Interviewer: How does a small helical protein grip a surface that mixes aromatic and aliphatic side chains with charges of both signs? That is the problem posed by this site on a pyridoxamine 5'-phosphate oxidase N-terminal domain-containing protein from the Terrabacteria group.

The target sequence is: MTVPDESTPFGAQVARRLADEHVIWLTTLGADGTPQPNPVWFLWQDSTFLIYTMPAAKRLAHLARNPRVALNFNSTDTGGEVAVFTGTARVGEPVSAETVADYVRKYTQGFVDIKMTEDEFFQTYSTPIHITPDRLRGF

The starting minibinder, 68 residues long, is: SLTSEESINLIENLMDKFQKDPEFKAPMTKLILLYGEIDFDDLDSEFSKELMAEMLEIAKGMVEKAAQ

Computed backbone of the complex, before any changes:
């Protein structure tokens, strides 16, 4: 539902960051409610974040307990360029071949850098997480 | 042998050392991705220990190349 409103300068900037930036911070809630922010690769498509994670990653247990998440980009050094999403995660839903191809296209150099073929990457990071945002705020 | 806390501290120190060096961009990208999978609530889990072991091997390789 929530997408950047590209008719505003803020929304247009956020849309560019969603397309161009490789890393976003994903915050899940640990067993005791402690927020756990971690940097992740992501694809923004169809008003949804797609993140791949390892099947043994504890963030999956966090999401099973509470699927509410926050995502944010880095700010500038002085706290500008703020963009924060809140949303709900769905774990394990199949990803279409077209969307997988788009993810691979975004991270082609990333796979080279980490010395993994796309097959090796998806065998290791085999669990898709889909996040639908319900709010975007910032400046 | 290092405790889990000592292991993550060493990993973070070595990542800090090499993060701005373009020669090491590729191993740094791998380290950053693995870092994002760590459960910081439980560094002693077998999963966290396996990740940190892999990260230490990559970081050791960077140190060895830098010494050449």
């Amino acid at each position: 539902m929530t997408v950047p409103d590209e008719s505003t300068p803020f929304g247009a900037q956020v849309a560019r960051r969603l397309a161009d930036e490789h890393v976003i911070w994903l915050t899940t809630l640990g067993a005791d409610g402690t927020p756990q922010p971690n940097p992740v690769w992501f694809l923004w498509q169809d008003s949804t974040f797609l993140i791949y994670t390892m099947p043994a990653a504890k963030r999956l247990a966090h999401l099973a307990r509470n699927p509410r998440v926050a995502l944010n980009f880095n700010s500038t050094d002085t706290g500008g360029e703020v963009a924060v999403f809140t949303g709900t995660a769905r774990v394990g839903e199949p990803v279409s071949a077209e969307t997988v191809a788009d993810y691979v296209r975004k991270y082609t150099q990333g796979f080279v850098d980490i010395k993994m073929t796309e097959d090796e990457f998806f065998q290791t990071y085999s669990t898709p997480i889909h996040i639908t945002p319900d709010r975007l705020r910032g400046f | 042998s290092l405790t889990s806390e000592e292991s993550i501290n060493l990993i973070e120190n070595l990542m800090d050392k090499f993060q701005k060096d373009p020669e090491f961009k590729a191993p740094m990208t791998k380290l950053i991705l693995l870092y994002g999978e760590i459960d910081f609530d439980d560094l002693d889990s077998e999963f966290s220990k396996e990740l940190m072991a892999e990260m230490l091997e990559i970081a050791k390789g960077m140190v060895e190349k830098a010494a050449q």

Designer: The binder meets the target with its second helix, the following loop and part of its third helix. Every structure and outcome here comes from a model that predicts and scores the interface, and none is confirmed by experiment.

Interviewer: Each step makes one swap in the working design, the best binder so far, and is judged against it. What does G36→Y do in the second helix?

Designer: It is disfavored by the calculation. The glycine hydrogen-bonds through its backbone to the target's R59. With tyrosine there, the model cannot place the binder reliably. A backbone that comes this close to the target probably leaves too little room for a ring.

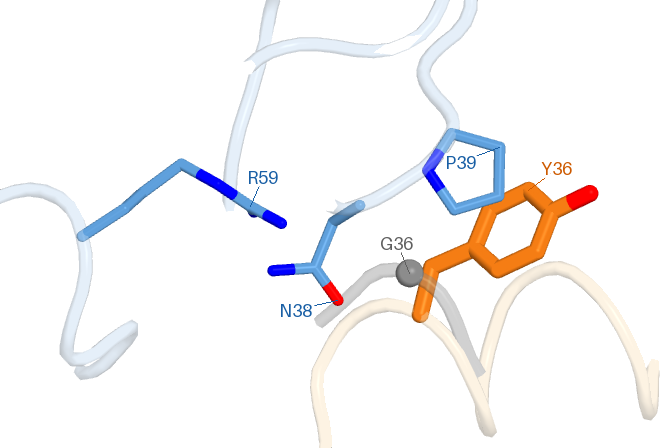
G36→Y is shown with the old residue in gray, the new side chain in orange and the target's N38, P39 and R59 in blue. Throughout, dashed lines are the polar contacts of just the one model drawn; a bond that most other predictions lack is treated as absent in the text.

Interviewer: And with a smaller, polar side chain, G36→N?

Designer: That also comes out behind in the prediction. Asparagine could offer hydrogen bonds of its own, yet the glycine's link to target R59 again gives way to an uncertain complex. Both swaps suggest that the position needs glycine's small size or its backbone freedom, and G36 stays.

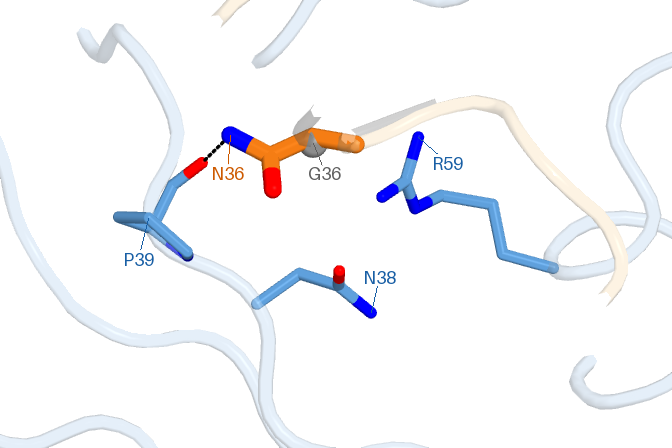
G36→N is shown beside the target's N38, P39 and R59.

Interviewer: What about L33→W, a turn earlier in that helix?

Designer: It is predicted to weaken binding greatly. The leucine rests against the target's W41 and Y125, and with tryptophan no dependable arrangement emerges. An aromatic patch might seem to invite another ring, but I infer that the broad, rigid indole does not fit the space that leucine fills.

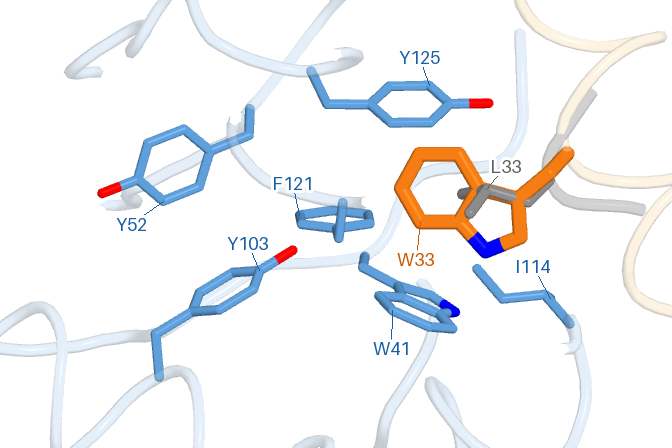
L33→W is shown among the target's W41, Y52, Y103, I114, F121 and Y125.

Interviewer: How does Y35→W fare, also in the second helix?

Designer: It is far superior by the score and enters the working design. The tyrosine only grazes the target's N38, whereas the tryptophan lies against the target's P39. Proline rings pair well with aromatic faces, and the larger indole plausibly reaches a nonpolar surface that tyrosine leaves unused.

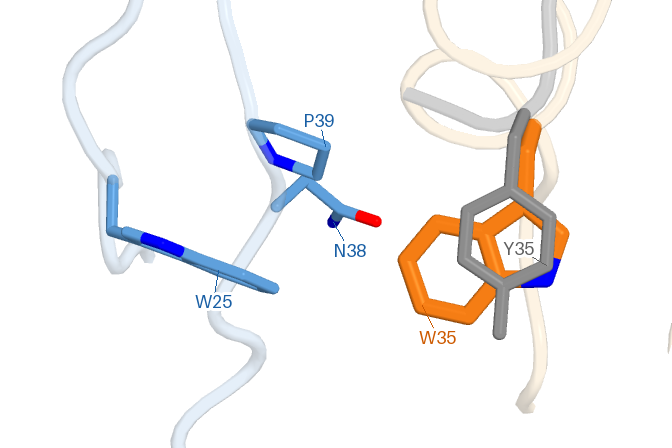
Y35→W is shown with the target's W25, N38 and P39.

Interviewer: Moving to the third helix, what comes of F47→Y?

Designer: The predicted effect is negative, so phenylalanine stays. Both rings sit on the target's M54, A56 and A57, although elsewhere the binder's I32 loses its contact with target P39. The added hydroxyl may shift how the binder settles, but the local contacts do not explain the result.

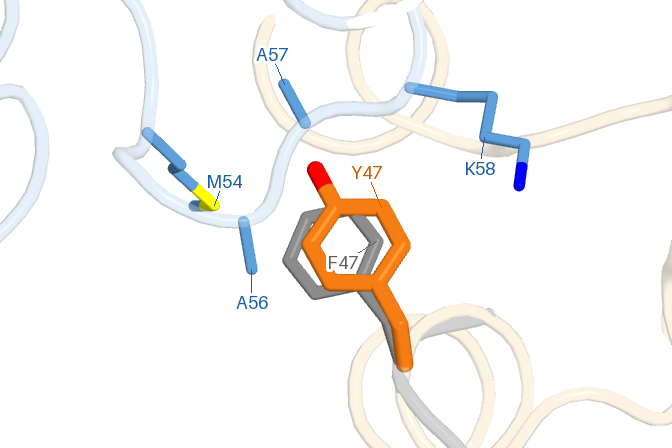
F47→Y is shown near the target's M54, A56, A57 and K58.

Interviewer: Back in the second helix, what does I32→V do?

Designer: This swap is favored by the calculation and is carried forward with W35. Valine is one carbon smaller than isoleucine and touches the same target residue, P39. Perhaps it shares that proline more comfortably with the binder's W35, though the contacts themselves show no cause.

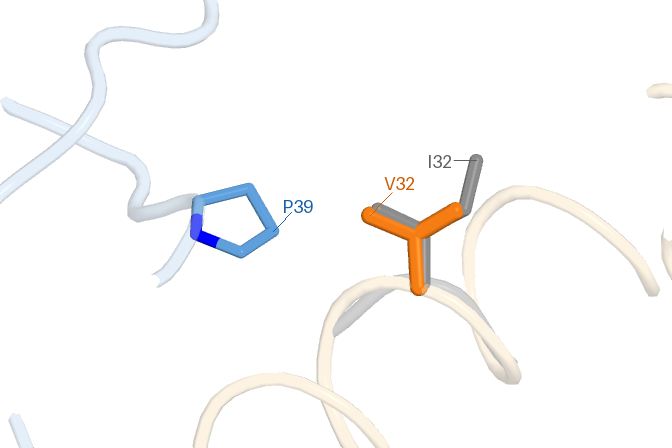
I32→V is shown next to the target's P39.

Interviewer: Suppose the third helix takes a charge, with F47→E?

Designer: The design comes out far behind in the prediction. Phenylalanine covers the target's M54, A56 and A57, while glutamate merely brushes A56. A methionine and two alanines offer a carboxylate little in exchange for the water around it, so the lost packing is a likely cause.

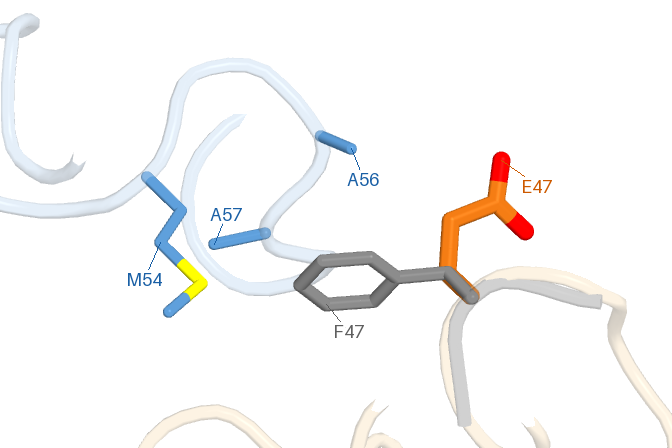
F47→E is shown with the target's M54, A56 and A57.

Interviewer: And a nonpolar replacement, F47→M?

Designer: It is strongly disfavored by the calculation. Methionine still reaches the target's M54, A56 and A57, but a salt bridge between binder K25 and target D113 disappears. Being hydrophobic is apparently not enough here. A flat, rigid ring may seat the helix in a way that a flexible chain cannot.

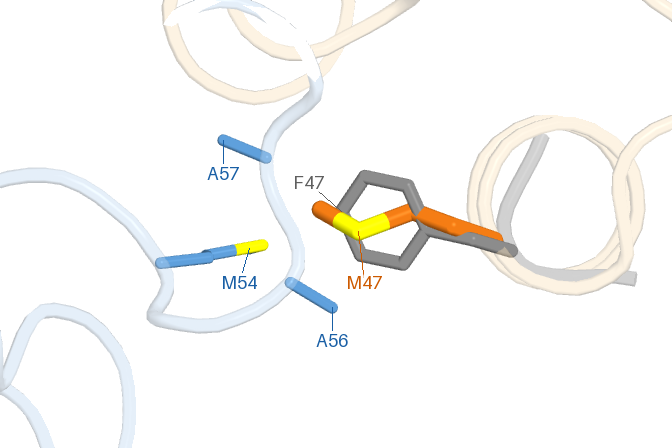
F47→M is shown beside the target's M54, A56 and A57.

Interviewer: What happens with L33→A in the second helix?

Designer: The predicted effect is large and negative. In the current working design, the leucine nestles against the target's W41 and I114. With alanine, the model has no firm placement for the binder, probably because a lone methyl group leaves that hydrophobic space unfilled.

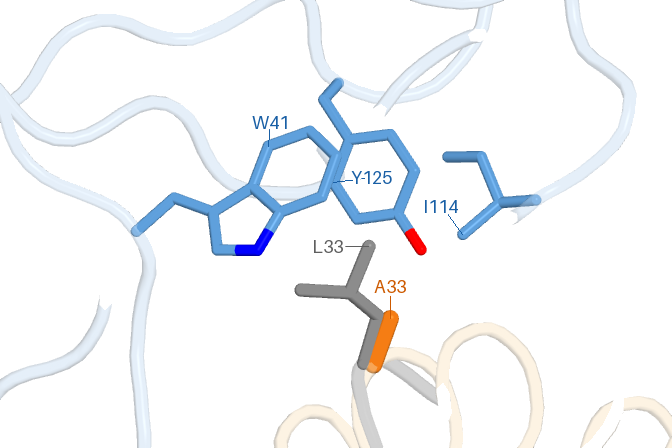
L33→A is shown with the target's W41, I114 and Y125.

Interviewer: Valine lies between those two in size. How does L33→V do?

Designer: It is far inferior by the score, and leucine remains. Valine keeps the contact with target W41 and touches Y125 in place of I114. It is shorter and branches nearer the backbone, so it may fill the space less deeply. Taken with tryptophan and alanine, this points to a close match to leucine's size and shape.

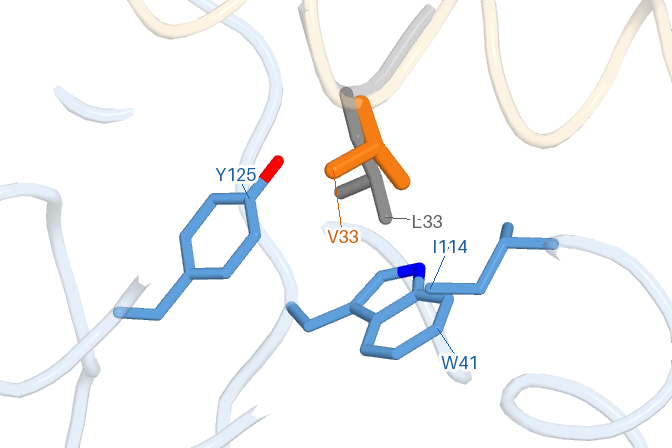
L33→V is shown near the target's W41, I114 and Y125.

Interviewer: What about E37→D, near the end of the second helix?

Designer: That is predicted to weaken binding sharply. The glutamate hydrogen-bonds to the target's T53 and to the backbone of its M54, lies along T53, M54 and Y125, and forms a salt bridge with R59. Aspartate retains only the salt bridge, and the pairing of binder K25 with target D113 is lost too. Since the charge is unchanged, the missing methylene seems to matter because it carries the carboxylate within reach of its hydrogen-bond partners.

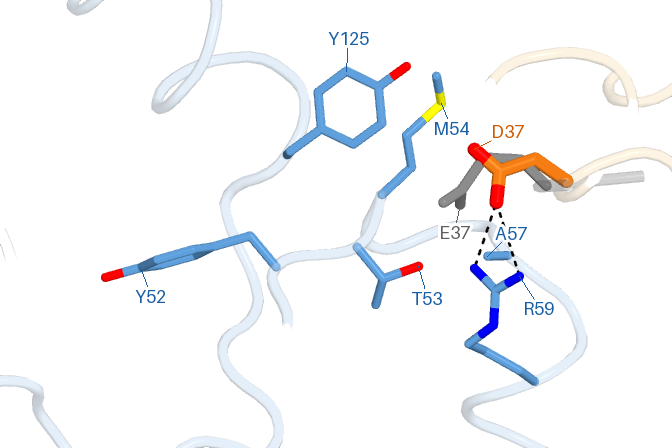
E37→D is shown among the target's Y52, T53, M54, A57, R59 and Y125.

Interviewer: Returning to the third helix, what is the result of F47→H?

Designer: It comes out ahead in the prediction, and H47 joins V32 and W35 in the working design. Histidine covers the target's M54, A56 and A57 as phenylalanine does, so the visible differences lie elsewhere. Binder W35 gains a contact with target W25, and binder D39 gains a hydrogen bond to the backbone of target K58. Binder D41 trades its hydrogen bond to target Q36 for packing against it, while binder V32 leaves target P39.

My inference is that a compact ring preserves the flat contact while letting the binder settle a little differently. That would fit the other swaps here, since tyrosine is larger, and glutamate and methionine have no ring.

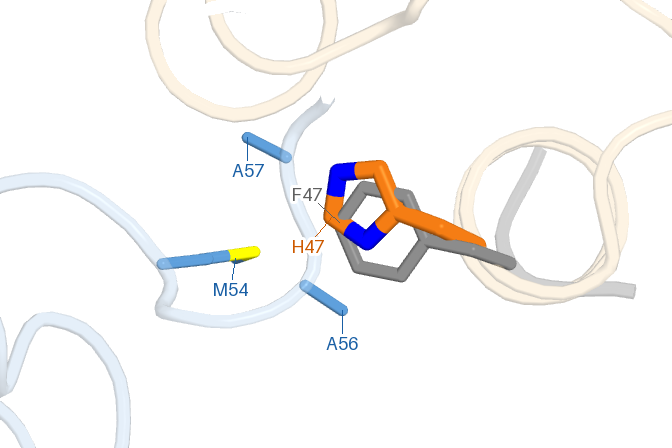
F47→H is shown with the target's M54, A56 and A57.

Interviewer: Farther along that helix, K60→E reverses a charge. What follows?

Designer: The predicted effect is about neutral, and lysine is kept. Neither side chain has a lasting contact with the target, which probably explains why the charge matters so little. Binder V32 touches target P39 again, with no evident benefit.

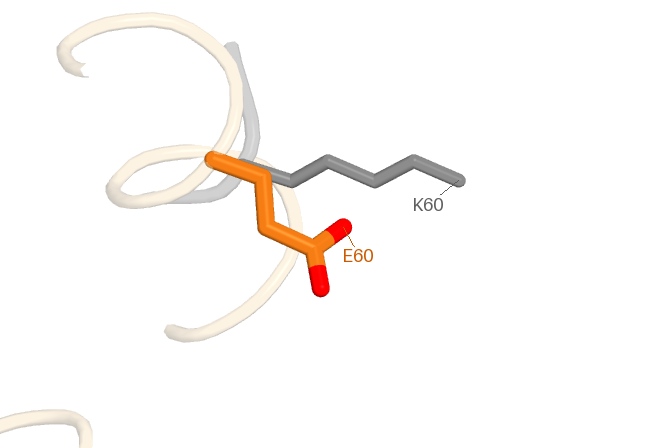
K60→E is shown with no target residue close enough to be drawn.

Interviewer: And V63→I, in the same helix?

Designer: The two designs are roughly level by the score, so valine stays. Neither residue engages the target consistently, and the extra carbon appears to have nothing to add to the interface.

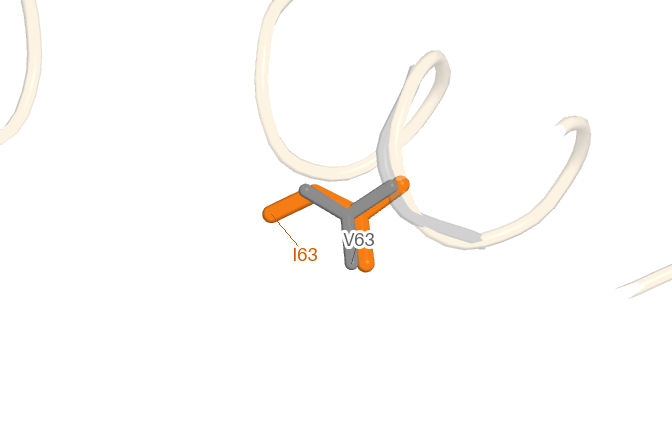
V63→I is shown without target residues, as none lies near enough.

Interviewer: What does D39→E do in the loop between the second and third helices?

Designer: It is heavily disfavored by the calculation. The aspartate leans on the target's K58 and hydrogen-bonds to its backbone, while glutamate keeps the packing but loses that bond. Binder D41 also loses a hydrogen bond to target H62, and binder D42 no longer packs against K58. Binder V32 regains target P39, which does not make up the difference. The longer side chain seems to push the loop out of register, and D39 is retained.

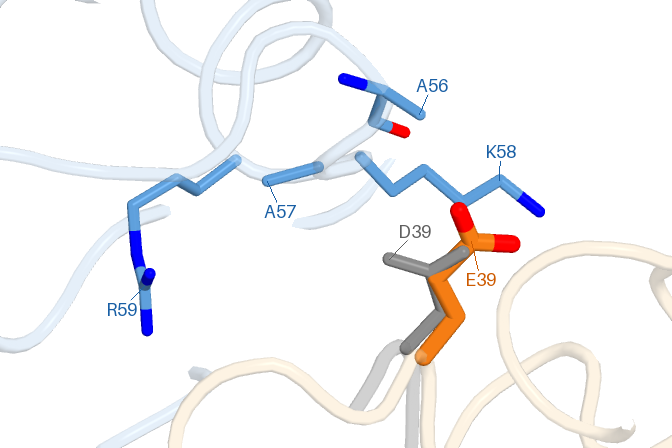
D39→E is shown beside the target's A56, A57, K58 and R59.

Interviewer: How does E37→Y turn out in the second helix?

Designer: It falls far behind in the prediction. The glutamate ties together the target's T53, M54, R59 and Y125, and with tyrosine the binder's position becomes too uncertain to describe. A bulky, neutral ring cannot make the salt bridge and probably cannot reproduce the hydrogen bonds.

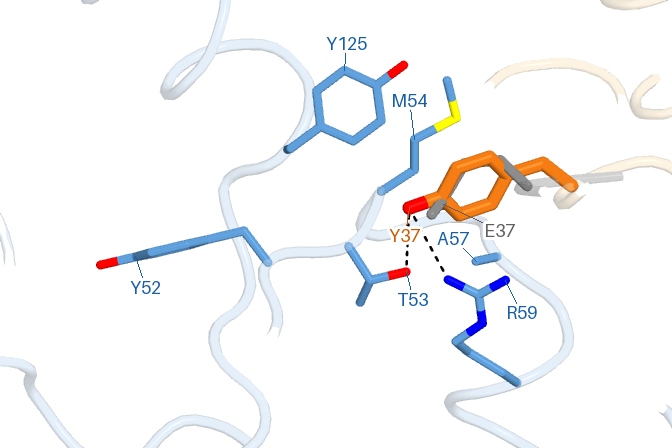
E37→Y is shown among the target's Y52, T53, M54, A57, R59 and Y125.

Interviewer: Which design is best overall?

Designer: The one carrying I32→V, Y35→W and F47→H. It is far superior to the start by the score, and its interface is predicted with confidence.

Its sequence is: SLTSEESINLIENLMDKFQKDPEFKAPMTKLVLLWGEIDFDDLDSEHSKELMAEMLEIAKGMVEKAAQ

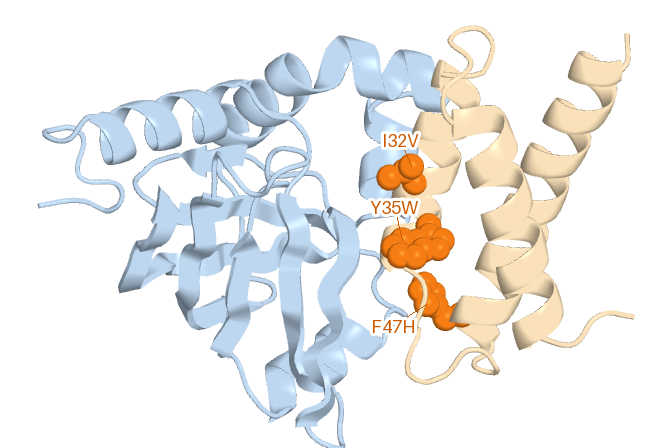
The whole final complex is shown with the target in pale blue, the binder in pale orange and the side chains that differ from the start as orange spheres.

Interviewer: So what does this target want from a binder?

Designer: In the binder's second helix, the predictions favor leucine at 33 against the target's W41 and Y125, glycine at 36 with its backbone bonded to the target's N38 and R59, and glutamate at 37 reaching the target's T53, M54 and R59. Tryptophan at 35, lying on the target's P39 and W25, brings the largest predicted gain, and valine is preferred to isoleucine at 32. Beyond that helix, they favor aspartate at 39, in an acidic loop beside the target's K58, and a compact ring at 47, with histidine the best of those tried on the target's M54, A56 and A57.

They argue against adding a side chain at 36, enlarging or shrinking 33, and removing or extending the ring at 47. They also argue against treating aspartate and glutamate as interchangeable, since 37 appears to need the longer reach and 39 the shorter. The swaps at 60 and 63, away from the interface, make little predicted difference.